# Computational notebook: a minibinder on an F-box domain protein

The surface covered by the binder was a largely greasy, aromatic-rich patch. Short helices and the loops joining them supplied most of its bulk, and an exposed strand ran along one edge. The target was an F-box domain protein from Aspergillus, and the sequence used may be only one domain of it. The binder was a 65-residue minibinder that laid its first strand beside the target's strand and set two helices over the greasy ground.

All structures and outcomes here were computed, not measured, so experiments might show different binding effects.

Target sequence: MSLMHGAGWMLNTFKVFYGFPDCLGPWFFNHLTSAEEFSFDPQESAPLGDAGQRHAFDISLRKANMPRLRKLSLGNIYLCLELKDFLLRHLDPLESISLHECYSCKDLDGVEGMSWSELFCALADKSPTRLTCFSLHWDDDQEDLPDLDDDMGDPMLVAQVRRKLEIESDAMAFPFGYCDVSEKYGNATHDWDANRAAFVQGDDYRSYQDFMAIVESNATGNH

Starting binder sequence: MKFEINFTVAEEEEKENLKKIIKRFKKVFKIFGKLEIEEEGNSLSVTFEIKNDDHEEELEALLKS

Predicted structure:
Amino acid sequence: MSLMHGAGWMLNTFKVFYGFPDCLGPWFFNHLTSAEEFSFDPQESAPLGDAGQRHAFDISLRKANMPRLRKLSLGNIYLCLELKDFLLRHLDPLESISLHECYSCKDLDGVEGMSWSELFCALADKSPTRLTCFSLHWDDDQEDLPDLDDDMGDPMLVAQVRRKLEIESDAMAFPFGYCDVSEKYGNATHDWDANRAAFVQGDDYRSYQDFMAIVESNATGNH
Amino acid sequence: MKFEINFTVAEEEEKENLKKIIKRFKKVFKIFGKLEIEEEGNSLSVTFEIKNDDHEEELEALLKS
Repeated sequence: MSLMHGAGWMLNTFKVFYGFPDCLGPWFFNHLTSAEEFSFDPQESAPLGDAGQRHAFDISLRKANMPRLRKLSLGNIYLCLELKDFLLRHLDPLESISLHECYSCKDLDGVEGMSWSELFCALADKSPTRLTCFSLHWDDDQEDLPDLDDDMGDPMLVAQVRRKLEIESDAMAFPFGYCDVSEKYGNATHDWDANRAAFVQGDDYRSYQDFMAIVESNATGNH
Repeated sequence: MKFEINFTVAEEEEKENLKKIIKRFKKVFKIFGKLEIEEEGNSLSVTFEIKNDDHEEELEALLKS
């Protein structure tokens, strides 16, 4: 199996590369107080965000304050408290959010990490009134759960996914990105069993629908 | 390792101030790698790539400033 992303962390072991993300706030993000549109992508080779106890990198957004921010695009950021807090602090003025190549690193047995449902619930609880567009994108084959027909997954989870698809006509195999991050260098691979478990549980899709109902209501107004 | 930052600001004066800050960092950043700034209207795009890790003390100094 090939690496999904984080290969730059795996290949770059020098302290400067590990410490450099900490300067993004003081150098750039903390100065963007009048920004109306903001996009940040550390690229797939060097994803940022606390992936749990295994690999923790700051995004450097903790002190950023962009009160005029209307449009946000983030790429290659792990779901974490720093990301959630940044979104919640800016949700009132935001009109559009796009997340691409963002993954949850919550594992099946762990209590650490943030699931997609946890993020969607927090956003929905904030009840944004200006947000009219929220989009998610992954470059690979997330739209199909290709491991449904693959022997490499947990057979109990595969069977549970198949039963749910047979019973629920609108139970889309709607994968929200999950990954497993290496302890030492932060390389990542798809976590298809985490995707399966989340699909079977159903909280990710339900909370996404709840959040998107707010977004779509805002987009159509009260008419 | 390569990073891309894009932003749009409301006013030309604020954009010009940010350009000055970024250009000052570009001079200092040369020892670490490449930093490029592109401008289109009220939008700025900053791309930088870290290629050199020999200057740990200089990086620590920048983090403190």

In the starting model, binder residues Glu4, Asn6 and Thr8 paired backbone to backbone with target residues Asp41, Ser39, Glu36 and Glu37. Between them, binder Phe3, Ile5 and Phe7 pointed at target residues including Phe20, Leu24, Phe28, Phe29, Leu32, Phe38 and Phe40. Binder helix 1 lay near target Trp27, Phe28 and His31. Helix 2 lay near target Lys15, Val16, Asp22, Cys23 and Trp27. Each mutant below was compared with the incumbent, the best design up to that point.

## 1. p.Phe3Tyr and p.Phe29Leu

Phe3, on strand 1 of the binder, sat against target Phe20, Leu24, Phe40 and Pro42. Phe29, on helix 1, rested on target Phe20.

When p.Phe3Tyr and p.Phe29Leu were introduced into the incumbent, binding to the target was predicted to decline. The incumbent was kept.

Tyr3 held all four of the old contacts, while Leu29 only grazed Phe20. Elsewhere, binder Phe48 lost Leu24 and binder Leu62 lost Trp27. The smaller, non-aromatic side chain at 29 probably filled less space against Phe20, though the pair was not separated.

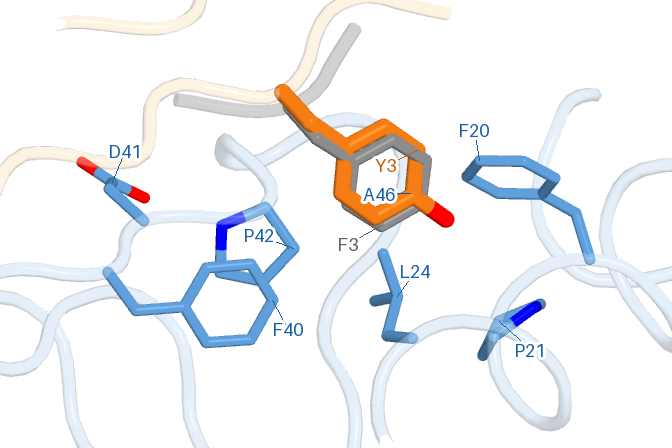
Close-up of p.Phe3Tyr, with the old side chain in gray, the new one in orange and target residues Phe20, Leu24, Phe40 and Pro42 among those in blue. Throughout, dashed lines are the polar contacts of just the one model drawn; only those that persist from model to model count as bonds in the text.

## 2. p.Val9Ala, p.Ile22Met and p.Phe29Asp

Val9, at the end of strand 1, lay loosely near target Ser34, Ala35 and Glu36. On helix 1, Ile22 touched target Phe28 and Phe29 touched target Phe20.

The sequence containing p.Val9Ala, p.Ile22Met and p.Phe29Asp was predicted to bind the target more loosely. The incumbent stayed in place.

Ala9 kept only a faint approach to Ser34, and neither Met22 nor Asp29 held a lasting contact. A charged Asp in place of an aromatic ring was likely a poor match for Phe20, but the three substitutions cannot be ranked against each other.

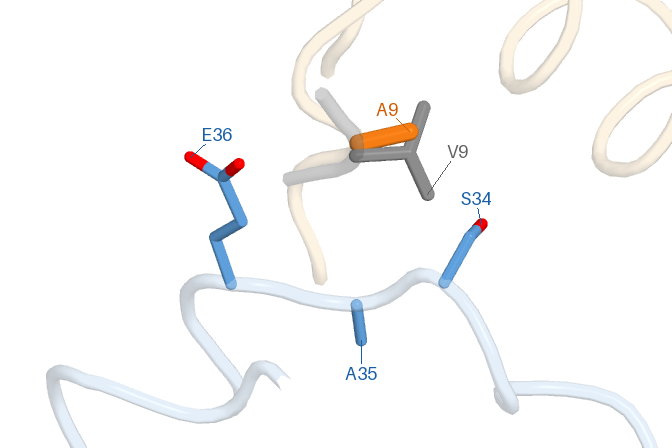
Close-up of p.Val9Ala, with target residues Ser34, Ala35 and Glu36.

## 3. p.Ser65Pro

Ser65, the last residue of the binder, made no lasting contact with the target.

With p.Ser65Pro, the binder was predicted to hold the target more firmly. This mutant became the incumbent.

Pro65 made no lasting contact of its own either. The differences lay elsewhere: binder Arg24 now lay against target Trp27, and the backbone of binder Leu62 hydrogen-bonded to Trp27, while binder Ala10 lost Glu36. The substitution was made alone, so the gain belongs to it, but the contacts do not show directly how it arose.

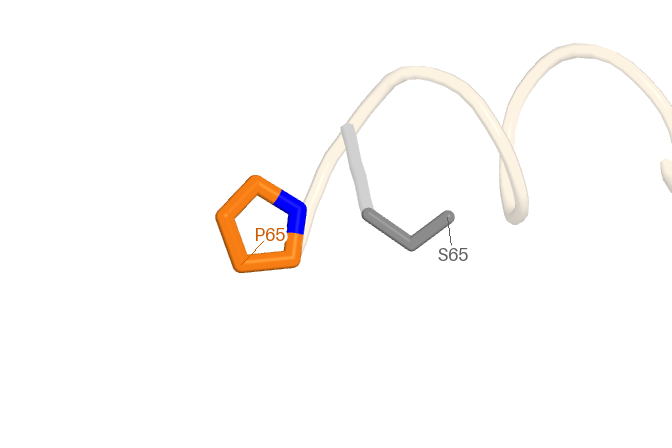
Close-up of p.Ser65Pro, with the old binder laid onto the new pose and no target residue close enough to be drawn.

## 4. p.Phe3Tyr and p.Leu63Lys

Phe3 still sat against target Phe20, Leu24, Phe40 and Pro42. Leu63, near the end of helix 2, touched target Asp22 and Cys23.

Computationally, the binder carrying p.Phe3Tyr and p.Leu63Lys bound favorably compared with the incumbent. Both substitutions were carried forward.

Tyr3 again kept its four neighbors. Lys63 kept Asp22 and Cys23, reached Gly19, and formed a salt bridge with Asp22. Binder Val9 and Ala10 also gained contacts around target Ser34, Ala35 and Glu36. The opposite charges of Lys63 and Asp22 offer a plausible reason, although p.Phe3Tyr came along with it.

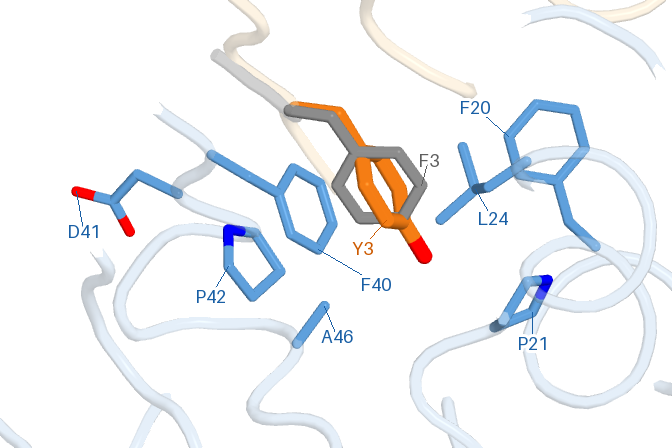
Close-up of p.Phe3Tyr, with target residues Phe20, Leu24, Phe40 and Pro42 among those drawn.

## 5. p.Tyr3Lys, p.Asp53Ile and p.Leu62Phe

Tyr3 lay against target Phe20, Leu24, Phe40 and Pro42. Asp53, in the loop before helix 2, touched target Phe14 and Phe17. Leu62, on helix 2, touched target Cys23 and Trp27, with its backbone hydrogen-bonded to Trp27.

In simulations of the complex with the target, this triple mutant bound far less favorably than the incumbent, which was retained.

Lys3 kept Phe20 and Pro42 but lost Leu24 and Phe40. Ile53 kept both of its neighbors. Phe62 gained Phe20 and kept Cys23 and the backbone hydrogen bond, but no longer lay against Trp27. A charged lysine probably suited the greasy site at 3 poorly; how much each substitution cost remained unknown.

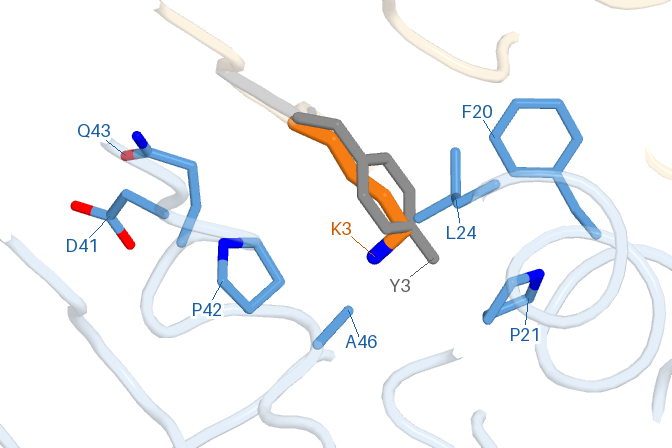
Close-up of p.Tyr3Lys, with target residues Phe20, Leu24 and Pro42 among those drawn.

## 6. p.Leu18Phe and p.Leu59Phe

Leu18, on helix 1, touched target His31 and Leu32. Leu59, on helix 2, touched target Val16, Gly19 and Phe20.

Predicted binding with p.Leu18Phe and p.Leu59Phe worsened greatly. The incumbent was unchanged.

Both new rings kept the old neighbors and added one each: Phe28 for Phe18, Cys23 for Phe59. Meanwhile binder Ile5 lost Phe28, and binder Ile21 and Arg24 lost Trp27. The larger rings may have crowded their surroundings, but the contacts do not account for so large a drop.

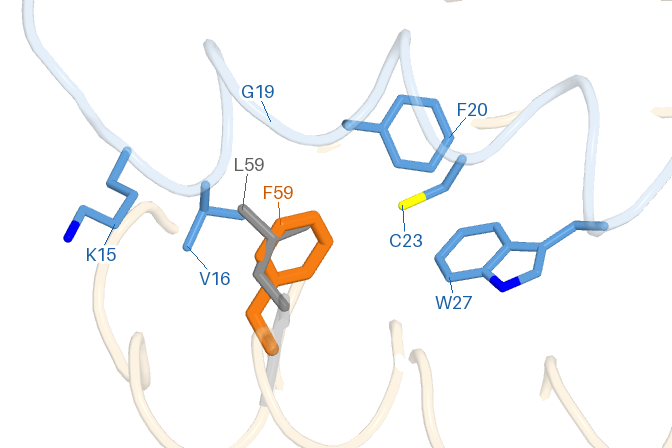
Close-up of p.Leu59Phe, with target residues Val16, Gly19, Phe20 and Cys23 among those drawn.

## 7. p.Ile5Leu

Ile5, in the middle of strand 1, sat against target Phe28, Phe29 and Phe40.

When p.Ile5Leu was introduced into the incumbent, binding to the target was predicted to hold steady. The substitution was not carried forward.

Leu5 kept Phe28 and Phe29 and exchanged Phe40 for Phe38. Binder Val46 lost Phe28 and Lys63 lost Cys23. Leucine and isoleucine are equally greasy and alike in size, which likely explains the small effect.

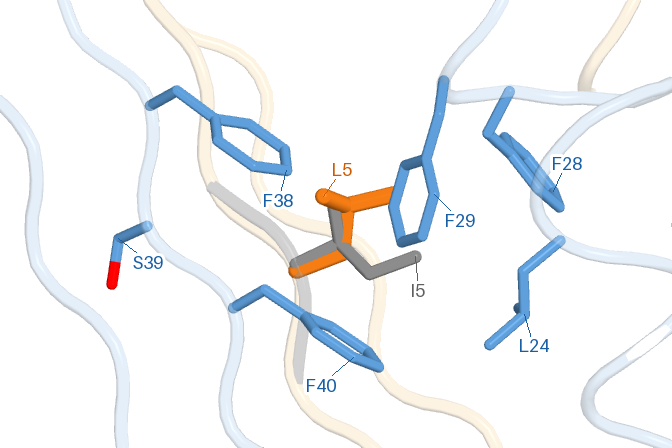
Close-up of p.Ile5Leu, with target residues Phe28, Phe29, Phe38 and Phe40 among those drawn.

## 8. p.Phe25Gln, p.Phe48Tyr and p.Leu59Ala

Phe25, on helix 1, touched target Phe20, Trp27 and Phe28. Phe48, on strand 3, touched target Phe20, Leu24 and Phe28. Leu59 lay against target Val16, Gly19 and Phe20.

The sequence containing these three substitutions was predicted to bind the target far more loosely. The incumbent was kept.

The binder shifted on the target. Gln25 retained only Trp27, Tyr48 retained only Phe20, and Ala59 retained no lasting contact. Losing greasy bulk at 25 and 59 probably hurt, but the shares of the three substitutions were not resolved.

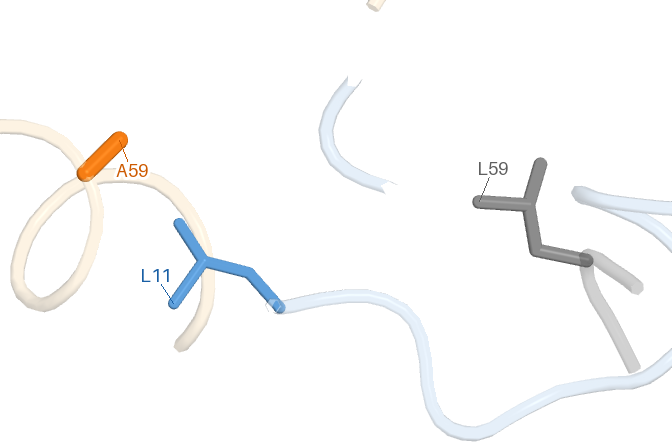
Close-up of p.Leu59Ala, with the old binder laid onto the new pose and target residue Leu11 drawn.

## 9. p.Glu4Asp, p.Ile50Leu and p.Asp53Pro

Glu4, on strand 1, paired through its backbone with target Asp41. Ile50, on strand 3, touched target Phe17 and Phe20. Asp53 lay against target Phe14 and Phe17.

With p.Glu4Asp, p.Ile50Leu and p.Asp53Pro, the binder was predicted to hold the target more firmly. All three were carried into the new incumbent.

Asp4 kept the backbone pairing and hydrogen-bonded to target Gln43, although its negative charge sat close to that of Asp41. Leu50 added Val16 to its neighbors, and Pro53 kept both of its own. Binder Phe48 lost Leu24. The added polar and greasy contacts may have contributed, but no single substitution can take the credit.

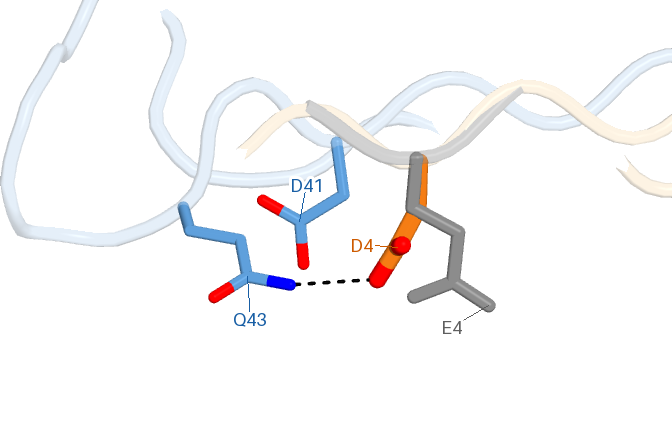
Close-up of p.Glu4Asp, with target residues Asp41 and Gln43.

## 10. p.Tyr3Glu, p.Glu14Asp and p.Leu18Asn

Tyr3 held its place against target Phe20, Leu24, Phe40 and Pro42. Glu14, on helix 1, touched target Leu32, Thr33 and Ser34 and hydrogen-bonded to the latter two. Leu18 touched target His31 and Leu32.

Computationally, the binder carrying these three substitutions bound very unfavorably compared with the incumbent, which remained in place.

Glu3 lost all four old neighbors and only skirted Met10, Phe17, Ser45 and Ala46. Asp14 kept Ser34 alone, and Asn18 had no lasting contact. Putting charge at 3 and polarity at 18 likely sacrificed greasy contact, though the shorter acid at 14 changed too.

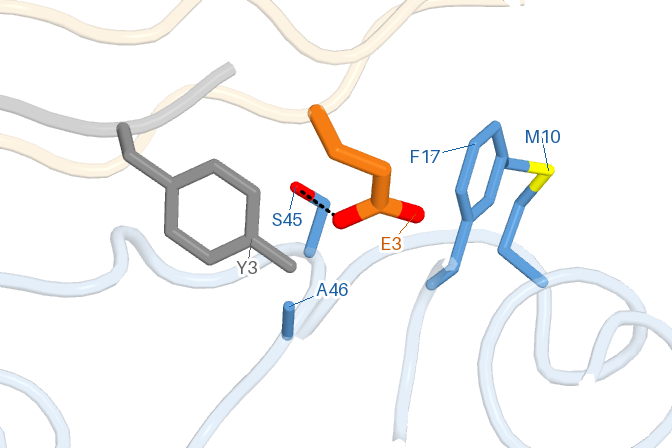
Close-up of p.Tyr3Glu, with the old binder laid onto the new pose and target residues Met10, Phe17, Ser45 and Ala46.

## 11. p.Glu38Lys, p.Lys51Leu and p.Asp54Asn

Glu38, on strand 2, had no lasting contact with the target. Lys51 and Asp54, in the loop after strand 3, came only marginally near target Phe17 and Val16, respectively.

In simulations of the complex with the target, this triple mutant bound about as favorably as the incumbent. None of the three was carried forward.

Lys38, Leu51 and Asn54 stood much as their predecessors had, and binder Leu50 lost Val16. With so little contact at these sites, a small combined effect was unsurprising.

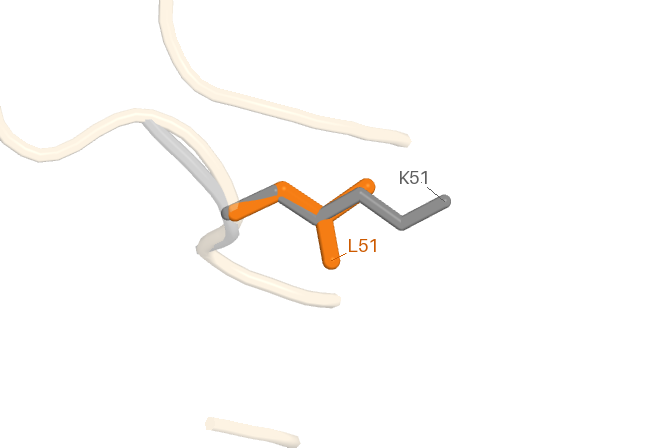
Close-up of p.Lys51Leu, with no target residue close enough to be drawn.

## 12. p.Val46Ile

Val46, on strand 3, touched target Phe28.

Predicted binding with p.Val46Ile held about level. The incumbent was unchanged.

Ile46 kept Phe28. Binder Tyr3 exchanged Leu24 for Pro21, Ile5 lost Phe28, and Thr8 exchanged its backbone pairing with Glu36 for side-chain hydrogen bonds to the backbone of Glu36 and Glu37. One greasy side chain had replaced another, probably with little net effect.

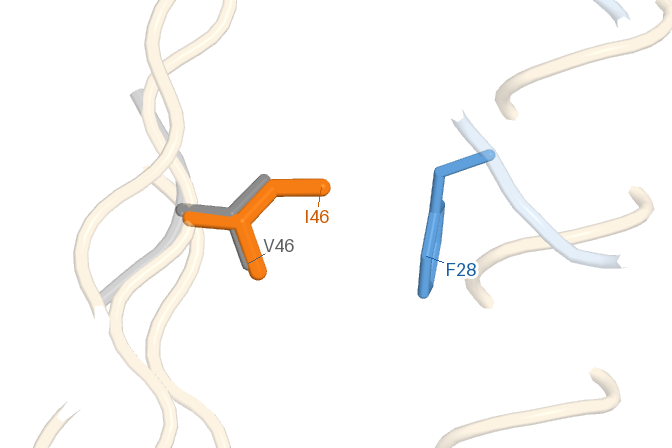
Close-up of p.Val46Ile, with target residue Phe28.

## 13. p.Leu62Thr

Leu62 touched target Cys23 and Trp27, and its backbone hydrogen-bonded to Trp27.

When p.Leu62Thr was introduced into the incumbent, binding to the target was predicted to decline. Leu62 was retained.

Thr62 kept Cys23 and the backbone hydrogen bond but lost its side-chain contact with Trp27. Binder Val9 also lost Ser34 and Ala35. The smaller, more polar threonine probably covered the tryptophan less well, and here no other substitution clouded the reading.

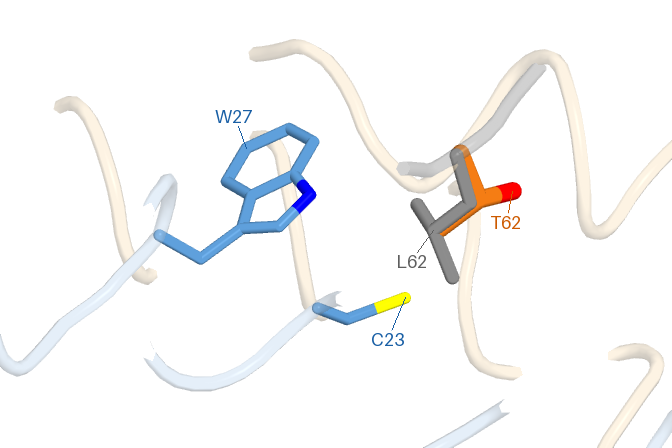
Close-up of p.Leu62Thr, with target residues Cys23 and Trp27.

## 14. p.Lys2Arg and p.Val9Ile

Lys2, near the start of strand 1, touched target Gln43. Val9 touched target Ser34 and Ala35.

The sequence containing p.Lys2Arg and p.Val9Ile was predicted to bind the target with nearly unchanged tightness. Neither substitution was carried forward.

Arg2 hovered loosely near Asp41, Pro42, Gln43 and Ser45, while Ile9 kept Ala35 but lost Ser34. Both substitutions preserved the general character of the side chain, positive at 2 and greasy at 9, which may be why little changed.

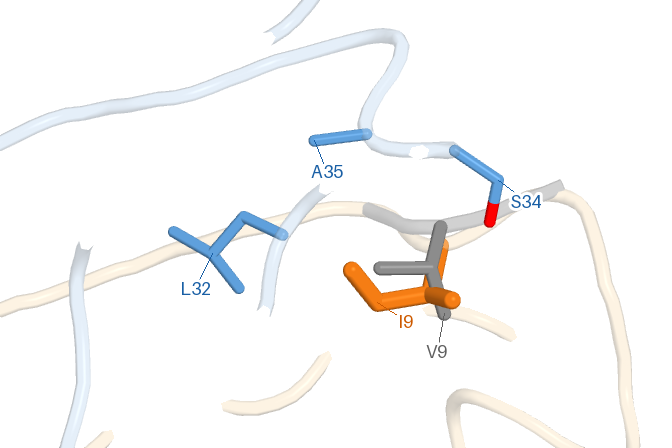
Close-up of p.Val9Ile, with target residues Leu32, Ser34 and Ala35.

## 15. p.Asn6Val, p.Val9Ala and p.Leu50Tyr

Asn6, on strand 1, paired through its backbone with target Ser39. Val9 touched target Ser34 and Ala35. Leu50 touched target Val16, Phe17 and Phe20.

With p.Asn6Val, p.Val9Ala and p.Leu50Tyr, the binder was predicted to hold the target less firmly. The incumbent was kept.

Val6 kept the backbone pairing and Tyr50 kept all three neighbors, but Ala9 only brushed Ser34. Binder Phe7 also lost Phe38. The smaller alanine is a plausible contributor, not a proven one.

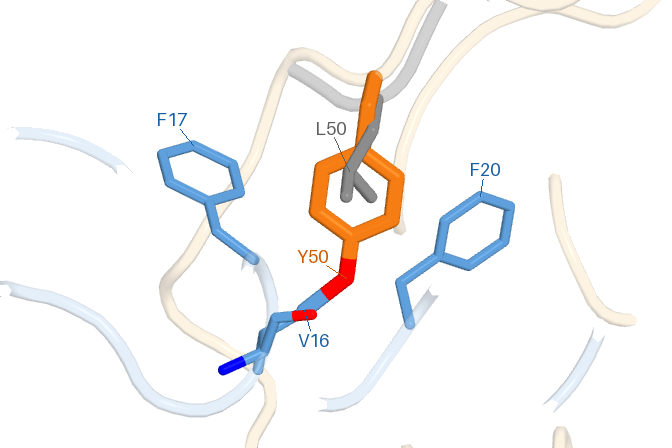
Close-up of p.Leu50Tyr, with target residues Val16, Phe17 and Phe20.

## 16. p.Lys2Arg

Lys2 rested against target Gln43.

Computationally, the binder carrying p.Lys2Arg alone bound comparably to the incumbent, and Lys2 was retained.

Arg2 kept Gln43. Binder Asp4 was no longer close to the like charge of Asp41, and Leu50 lost Val16. Both side chains are long and positively charged, so the near-equivalence was reasonable.

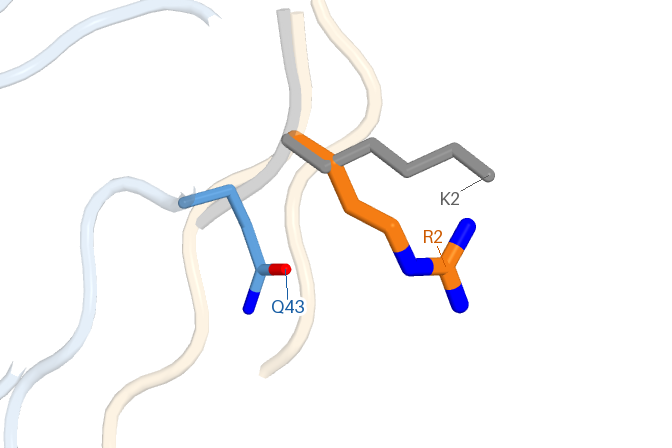
Close-up of p.Lys2Arg, with target residue Gln43.

## 17. p.Lys20Arg

Lys20, on helix 1, had no lasting contact with the target.

In simulations of the complex with the target, the p.Lys20Arg mutant bound about as favorably as the incumbent. It was not carried forward.

Arg20 likewise had no lasting contact, and binder Leu50 lost Val16. One positive charge had replaced another away from the interface, which probably explains the small effect.

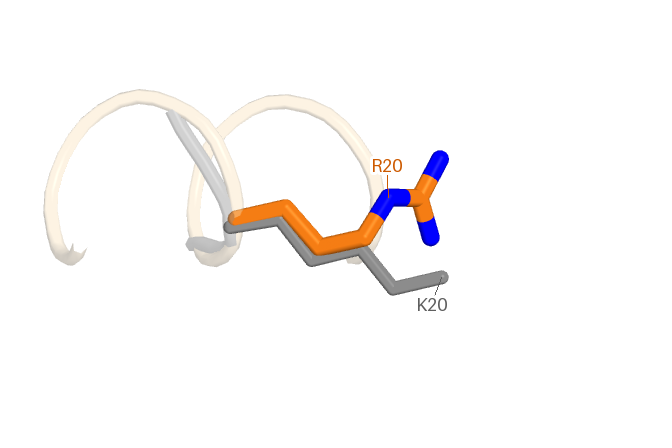
Close-up of p.Lys20Arg, with no target residue close enough to be drawn.

## The best design

The best design was the mutant from trial 9. It carried p.Phe3Tyr, p.Glu4Asp, p.Ile50Leu, p.Asp53Pro, p.Leu63Lys and p.Ser65Pro, and its predicted binding was far better than that of the starting design.

Final binder sequence: MKYDINFTVAEEEEKENLKKIIKRFKKVFKIFGKLEIEEEGNSLSVTFELKNPDHEEELEALKKP

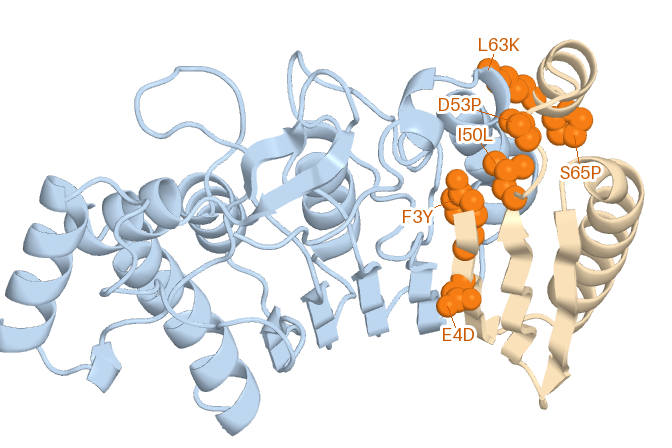
The whole final complex, with the target in pale blue, the binder in pale orange and the side chains that differ from the start as orange spheres.

## What this target wants from a binder

The predictions favored a first strand that paired with the target's exposed strand from Glu36 to Asp41 and turned greasy side chains toward its aromatic patch. At binder position 3, an aromatic residue held Phe20, Leu24, Phe40 and Pro42. Tyrosine appeared in one losing pair and one winning pair, so its advantage over phenylalanine was unproven. Lysine and glutamate there both belonged to groups that fared far worse, so charge is best avoided. Position 5 accepted isoleucine or leucine.

On the helices, the predictions favored keeping leucine at 62 against target Trp27, since threonine alone weakened binding. Leucine at 18 and 59 also looked worth keeping: larger and smaller or more polar replacements all sat in groups with large losses, though none was isolated. Phenylalanine at 25 and 29 looked similarly useful, with the same doubt.

Near target Asp22, a positive residue at 63 was favored by its salt bridge and by the gain of the pair that included it. Proline at 65 was the clearest single improvement, even though its mechanism stayed obscure. Asp4, Leu50 and Pro53 were favored only as a set.

Some sites were forgiving. Lysine and arginine were nearly interchangeable at 2 and 20, as were valine and isoleucine at 46. Isoleucine at 9 was tolerated alongside p.Lys2Arg, whereas alanine at 9 appeared only in losing groups. Overall, the predictions favored greasy side chains of fitting size over the aromatic patch, positive charge beside Asp22, and no charged or undersized residues where the target offers rings.